# Editing a minibinder against a Fusobacterium DUF4189 protein

Our target is a DUF4189 domain-containing protein from Fusobacterium.

Target sequence: MRKNFIILLFTLISILPSFSYANQNPDIINQQRNIEFMNMMGQIELDERRAREAEAARQRQAQQQYIEQPDVNILRSVFVWNDETGNCYYLPCGSQEIGWFAKKKIIKRAQETYKKLYGEEPNRYIDWDCGMTAITMGVSKKTGKIEAYVNTDIKAWIKKYGENDPDILDKVNQDALDYCSTQADNCQLIYGTYDVPDNR

Starting minibinder: SKTEKKIEELLELLEEAFEEAAKAMLKARRRRRRTGGNPTKAERLEDSKAILKPFLKIEKYQKELKKNYKKYQKEMKKKKKKKKKK

Predicted starting complex, target first:
Amino acid sequence: MRKNFIILLFTLISILPSFSYANQNPDIINQQRNIEFMNMMGQIELDERRAREAEAARQRQAQQQYIEQPDVNILRSVFVWNDETGNCYYLPCGSQEIGWFAKKKIIKRAQETYKKLYGEEPNRYIDWDCGMTAITMGVSKKTGKIEAYVNTDIKAWIKKYGENDPDILDKVNQDALDYCSTQADNCQLIYGTYDVPDNR
Amino acid sequence: SKTEKKIEELLELLEEAFEEAAKAMLKARRRRRRTGGNPTKAERLEDSKAILKPFLKIEKYQKELKKNYKKYQKEMKKKKKKKKKK
């Protein structure tokens, strides 16, 4: 059971019938079917608009988080999780003023955001240079605990597949899953190369 | 300083590149929704190139940012020595 792997956006695509009414009269039944179809189409369009607006809001938040800071900054991506519960948080690109412990401050910020989201402490983290990233999670074959794996080497991807491969980003996601599967069971793609990161 | 100005310029370029990447990723996801997860080969190529391009810029700008960060640290050490000397 993968509590944290369901993207909220996709659950909002579910059609929620606001009202459905069955009628025995054939002419009214045909009119009701047309109304139900129009409502379903309208709900699908509304759900897509909501998804677009949510993605745009996450994009604006991500931009604000990427570059929010003073004259001179360093940048780090951070992924934090709890290896018992499987809850996780991804900070796509944290920014911190240059100084002592700047990297540790970015990691701490991600840990504090995790705490706000889940009401529990994270106990694991990974950090790397900001950039395109695929993140997988599974149950480690070695330890039996939830482990995360990060694939973030865009030049290696281009060297392996070529920049003109129409499926390079899908292949990178599969490579991340394949690697996870050599190390862990029940692997899932948490964030893929087509996902817009959420910098909350 | 000249190094501070370069770092500010790189941060602005990074912001622009991340915005470009987000737009390309949203467009690709909208296309996959419209096509039921089955875009054409040409559509997939268009989308993957549009996403890769800004991320290659991000990788480049971050390398330059790291170089200028090291340079900035050297400049601050020199300023500290000059103040102490006076």

Every structure here, and every verdict on binding, is computed rather than measured.

## Leu14His

With Leu14His, the modelled complex seems more tightly bound. Leu14, on the binder's first helix, only grazes the target's Leu75, whereas histidine sits against it. The pose also shifts: binder Phe18 reaches target Pro197, and binder Gln62 loses its hydrogen bond to the backbone of target Cys130. The gain may come from fuller packing, the new pose, or both. This mutant becomes the parent, the design we edit next.

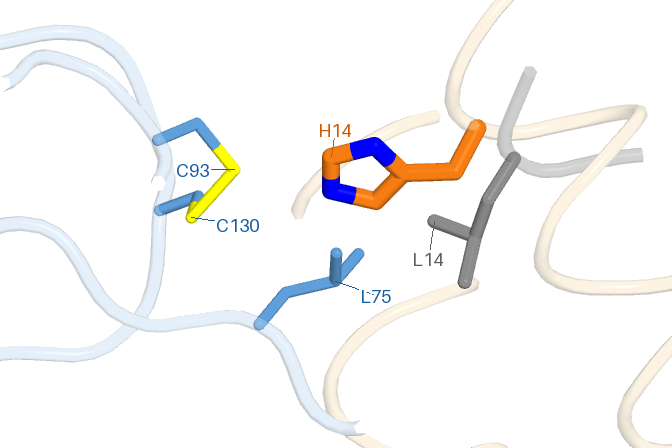
Leu14His beside target Leu75, Cys93 and Cys130, with the old side chain gray, the new one orange and target residues blue. These views use one predicted model apiece and draw its polar contacts as dashes; some don't hold up in repeat predictions, and the text doesn't count them.

## Met25Ile + Tyr69Asn

The binder with Met25Ile + Tyr69Asn is a stronger predicted hit than the parent. On the first helix, Met25 rests on target Val196, while isoleucine spans Tyr194, Asp195 and Val196, as methionine does in the starting design. On the second helix, Asn69 keeps the tyrosine's contact with target Ile98 but gives up Val72 and Ile74. Binder Leu52 and Lys66 also gain packing against target Met132 and Asp129, respectively.

The stiffer, branched isoleucine may suit this target loop, but we cannot divide the credit. Both edits go into the new parent.

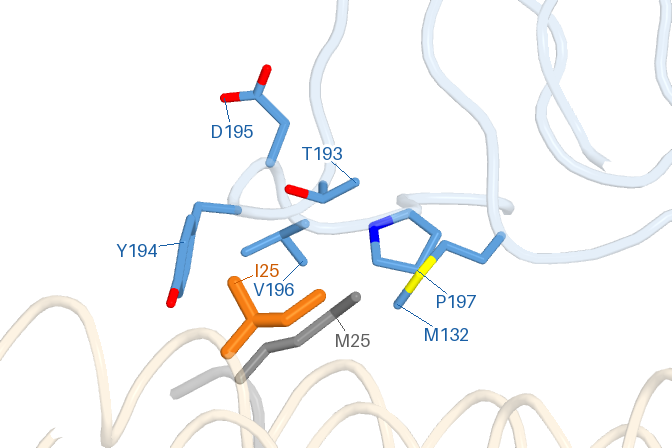
Met25Ile near target Met132 and the stretch from Thr193 to Pro197.

## His14Ile

His14Ile has essentially no predicted effect on binding. Both side chains lie against target Leu75, while binder Gln62 trades packing on target Cys130 for a hydrogen bond to the Leu75 backbone. This suggests that reaching Leu75 matters more than any chemistry peculiar to histidine. We keep His14.

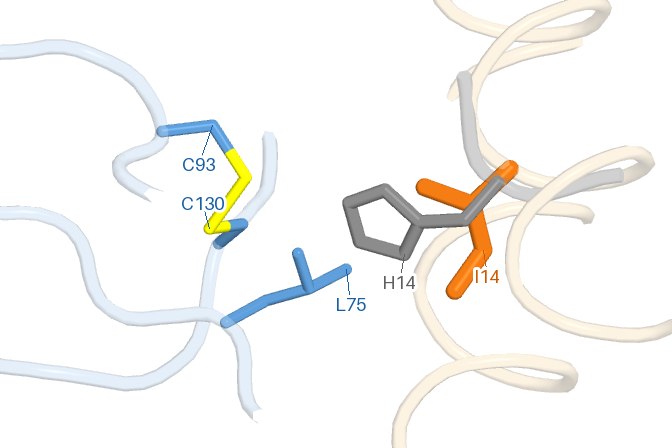
His14Ile with target Leu75, Cys93 and Cys130.

## Ala22Glu

With Ala22Glu, the complex seems just as tightly bound in the model. The small alanine on the first helix hardly reaches target Val196, and glutamate extends to both Val196 and Pro197. Perhaps the cost of putting a charge beside nonpolar residues offsets the added packing. The parent stays.

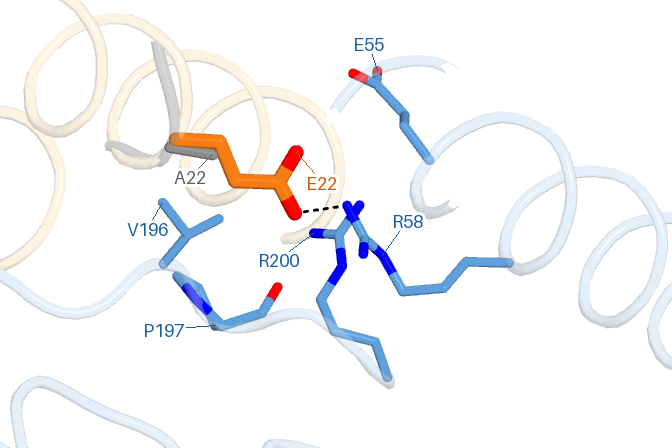
Ala22Glu near target Val196, Pro197 and Arg200, with the old binder laid onto the new pose.

## Ile25Tyr

The Ile25Tyr mutant is predicted to be a far weaker hit than the parent. Isoleucine fits against target Tyr194, Asp195 and Val196. Tyrosine leaves Asp195, adds Thr193 and Pro197, and even forms a hydrogen bond to the Thr193 backbone.

But consider binder Arg29, one helical turn away. It loses both its hydrogen bond to the target's Tyr194 backbone and its salt bridge to Asp195. A plausible reading is that the bulky ring disturbs how the helix meets this loop. We keep Ile25.

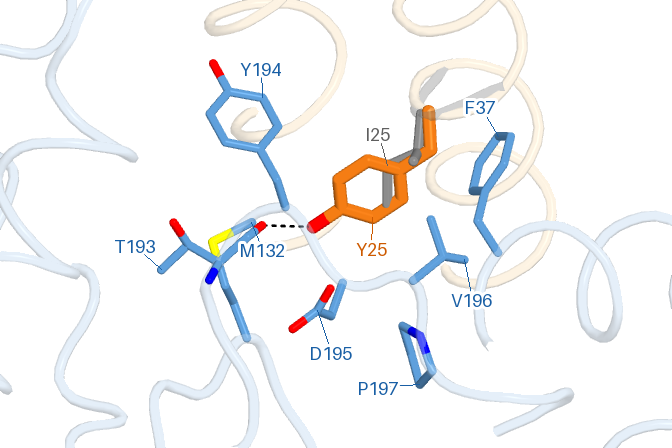
Ile25Tyr against target Thr193 through Pro197, with the old binder laid onto the new pose.

## Glu4Ile + Phe55Leu

The computed effect of Glu4Ile + Phe55Leu on binding is unfavorable. Near the start of the first helix, Ile4 retains target Val72 but lets go of Pro70. On the second helix, Leu55 keeps target Met132 and exchanges Gly131 for Ile154.

Other binder residues lose their partners: Arg29 its salt bridge to Asp195, Ser48 its contact with Leu169, and Leu52 its contact with Met132. Binder Glu59 approaches the like-charged target Asp153, although binder Gln62 gains a hydrogen bond to the target's Leu75 backbone. A flat ring may cover the glycine better than leucine does, but either edit could be responsible. Neither is kept.

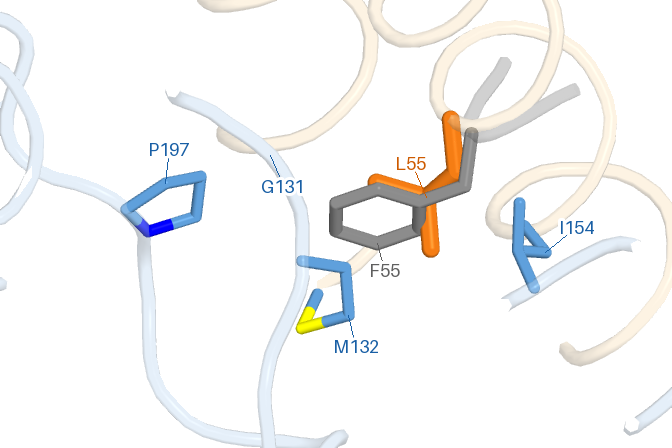
Phe55Leu among target Gly131, Met132, Ile154 and Pro197.

## Ala28Trp + Tyr72Val

With Ala28Trp + Tyr72Val, the predicted complex seems about as tight as before. Tryptophan on the first helix meets target Tyr194, as alanine does. Valine on the second helix preserves the tyrosine's contacts with the target's own Val72 and Ile98.

Nearby, binder Arg29 loses its hydrogen bond to target Tyr194, and binder Arg32 loses both Tyr194 and its salt bridge to target Asp170. The large ring may simply replace what it displaces. We stay with the parent.

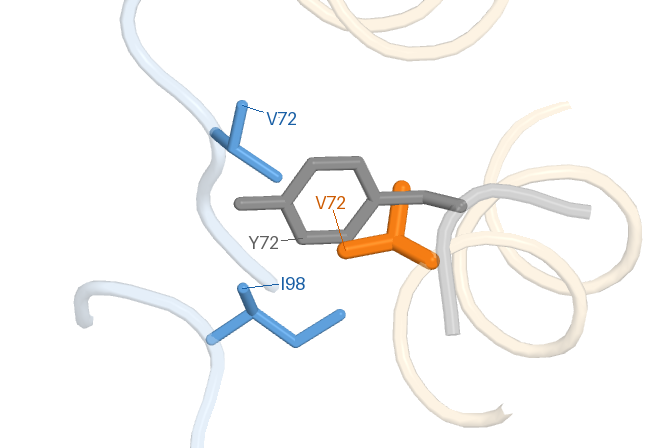
The binder's Tyr72Val edit beside target Val72 and Ile98.

## Lys66Glu

The binder with Lys66Glu is a comparable hit to the parent in the prediction. Lys66, on the second helix, packs and forms a salt bridge with target Asp129, but also lies near the positive target Arg76. Glutamate removes that repulsion, loses the bridge and faces a like charge in Asp129. This mixed patch apparently favors neither charge, and Lys66 stays.

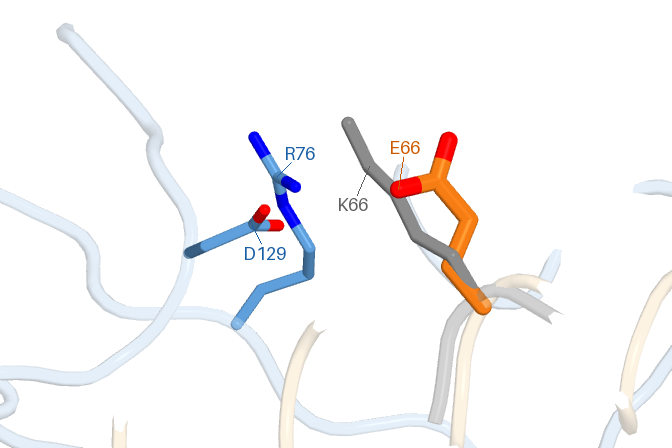
Lys66Glu with target Arg76 and Asp129.

## Glu59Asp

For Glu59Asp, the expected effect on binding is neutral. Glutamate on the second helix leans on target Ile154 and Lys155, and the shorter aspartate reaches only Ile154. Packing against Lys155 therefore looks dispensable. The parent is unchanged.

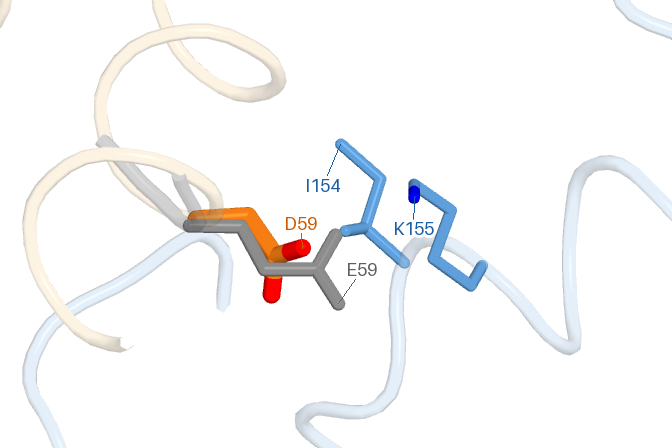
Glu59Asp next to target Ile154 and Lys155.

## Glu8His + Leu45Val

With Glu8His + Leu45Val, the modelled complex seems no tighter or looser. Glu8, on the first helix, rests on target Pro70, while histidine only brushes Gln69 and Pro70. On the second helix, valine keeps leucine's contacts with target Asn164 and Pro166.

Binder Ser48 gains a hydrogen bond to the Pro166 backbone, while binder Ala28 leaves target Tyr194 and binder Arg29 loses its salt bridge. These changes may balance out, and neither edit goes forward.

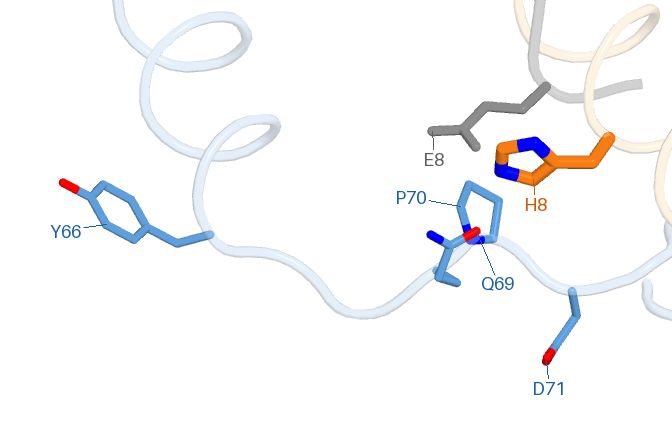
Glu8His near target Gln69, Pro70 and Asp71.

## Leu26Arg + Lys83Gly

The Leu26Arg + Lys83Gly mutant is predicted to match the parent. On the first helix, arginine lies against target Val196 as leucine does, presumably using the hydrocarbon part of its side chain. Position 83, near the binder's end, has no lasting target contact with either residue. We keep the parent.

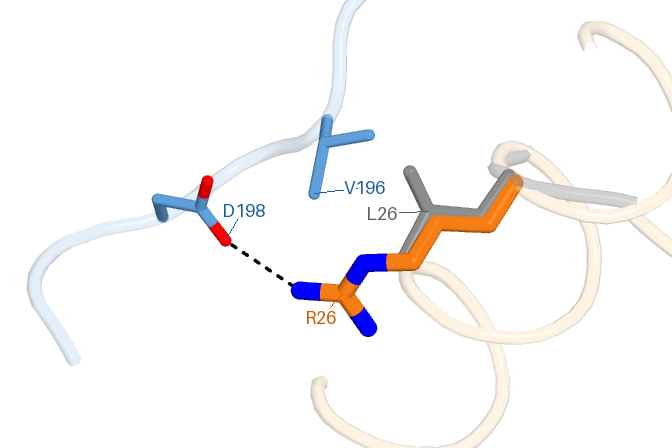
Leu26Arg beside target Val196 and Asp198, with the old binder laid onto the new pose.

## Leu26Arg + Lys41Arg

The computed effect of Leu26Arg + Lys41Arg is negligible. Arg26 again preserves the contact with target Val196. Early in the second helix, one long, positive side chain replaces another against target Pro166. Neither edit is adopted.

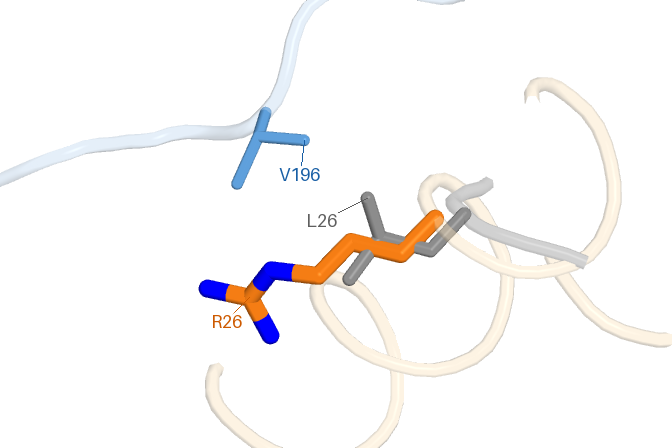
Leu26Arg with target Val196.

## Lys41Pro

With Lys41Pro, the complex is predicted to hold together about as well. Lysine rests on target Pro166, and proline scarcely reaches it, so that contact seems to contribute little. Proline often disrupts helices, but sitting near the start of one may make it tolerable. Lys41 stays.

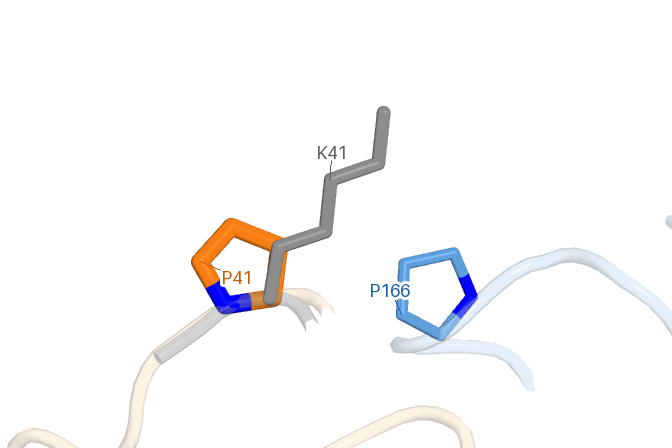
Lys41Pro beside target Pro166.

## Lys41Asp + Leu45Arg

The binder with Lys41Asp + Leu45Arg is a comparable predicted hit. Aspartate gives up most of lysine's contact with target Pro166. Arginine maintains leucine's packing on target Asn164 and Pro166 and adds a hydrogen bond to the Asn164 backbone. Such a bond competes with water, which may limit its value. The parent stands.

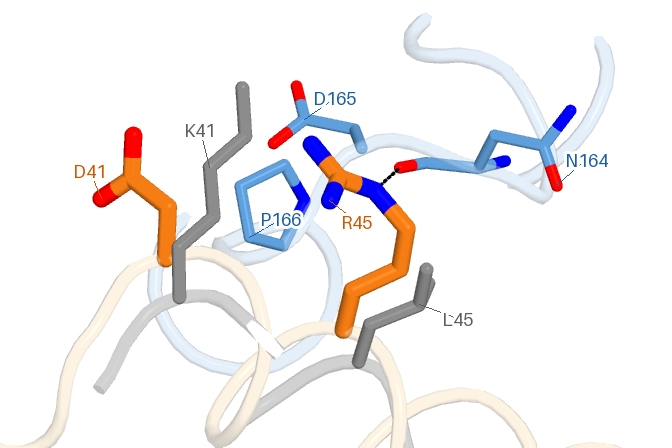
Lys41Asp + Leu45Arg along target Asn164, Asp165 and Pro166.

## Phe18Tyr

Phe18Tyr has no appreciable effect on modelled binding. Either ring, projecting from the first helix, sits against target Cys93, Cys130 and Pro197. Tyrosine adds a hydrogen bond to the target's Gly131 backbone, which may only repay the cost of taking its hydroxyl out of water. We retain Phe18.

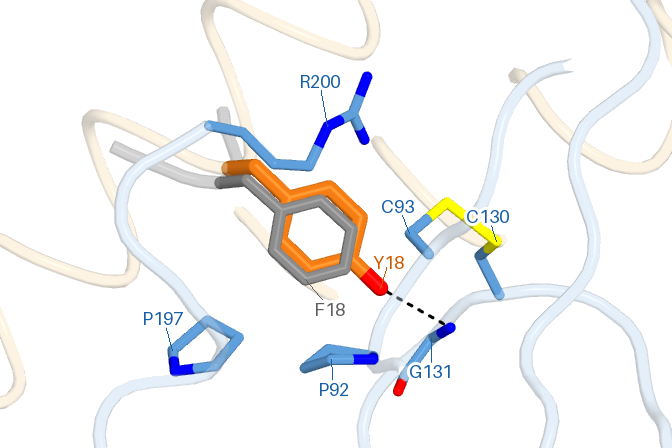
Phe18Tyr among target Cys93, Cys130, Gly131 and Pro197.

## Leu26Ile + Arg29Asn

With Leu26Ile + Arg29Asn, the computed complex seems just as tightly bound. On the first helix, isoleucine takes over leucine's contact with target Val196. Asparagine keeps arginine's hydrogen bond to the target's Tyr194 backbone but cannot form the salt bridge to Asp195, suggesting that this bridge alone is not essential. Neither edit is kept.

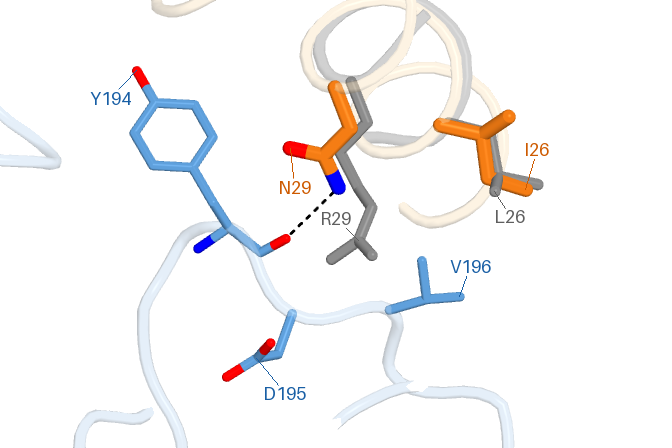
Leu26Ile + Arg29Asn beside target Tyr194, Asp195 and Val196.

## What this target wants

The best design carries Leu14His + Met25Ile + Tyr69Asn. It is predicted to bind far better than the start, and its interface is modelled with confidence.

Final sequence: SKTEKKIEELLELHEEAFEEAAKAILKARRRRRRTGGNPTKAERLEDSKAILKPFLKIEKYQKELKKNNKKYQKEMKKKKKKKKKK

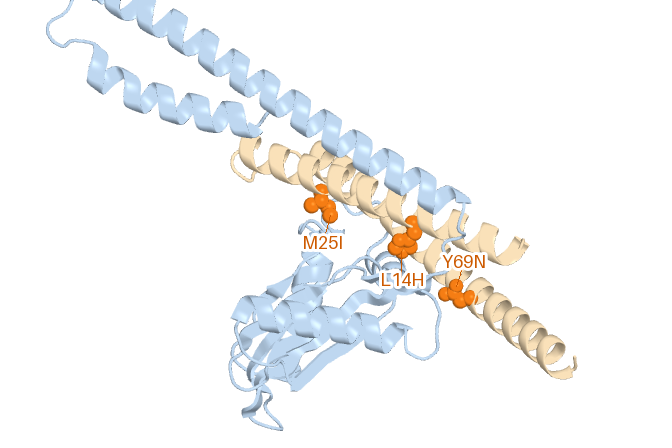
The whole final complex, with the target pale blue, the binder pale orange and the side chains from Leu14His + Met25Ile + Tyr69Asn as orange spheres.

On the first helix, the predictions favor a side chain at position 14 that reaches target Leu75, whether histidine or isoleucine. At 18, either phenylalanine or tyrosine covers target Cys93, Cys130 and Pro197. At 25, they favor compact isoleucine against target Tyr194 through Val196, though its gain comes paired with Asn69. At 29, arginine or asparagine supplies a hydrogen bond to that loop's backbone.

On the second helix, nonpolar Ile51, Leu52, Phe55 and Leu56 cover the target surface around Met132, Ile154 and Leu169. Of these, only Phe55 is edited, and only alongside Glu4, so keeping both is the cautious choice. Binder positions 22, 26, 41, 45, 59 and 66 accept the substitutions tried without improving.

Above all, the predictions argue against bulky tyrosine at position 25. They also give little reason to chase an extra hydrogen bond, especially when the new side chain costs its neighbors their hold on the target.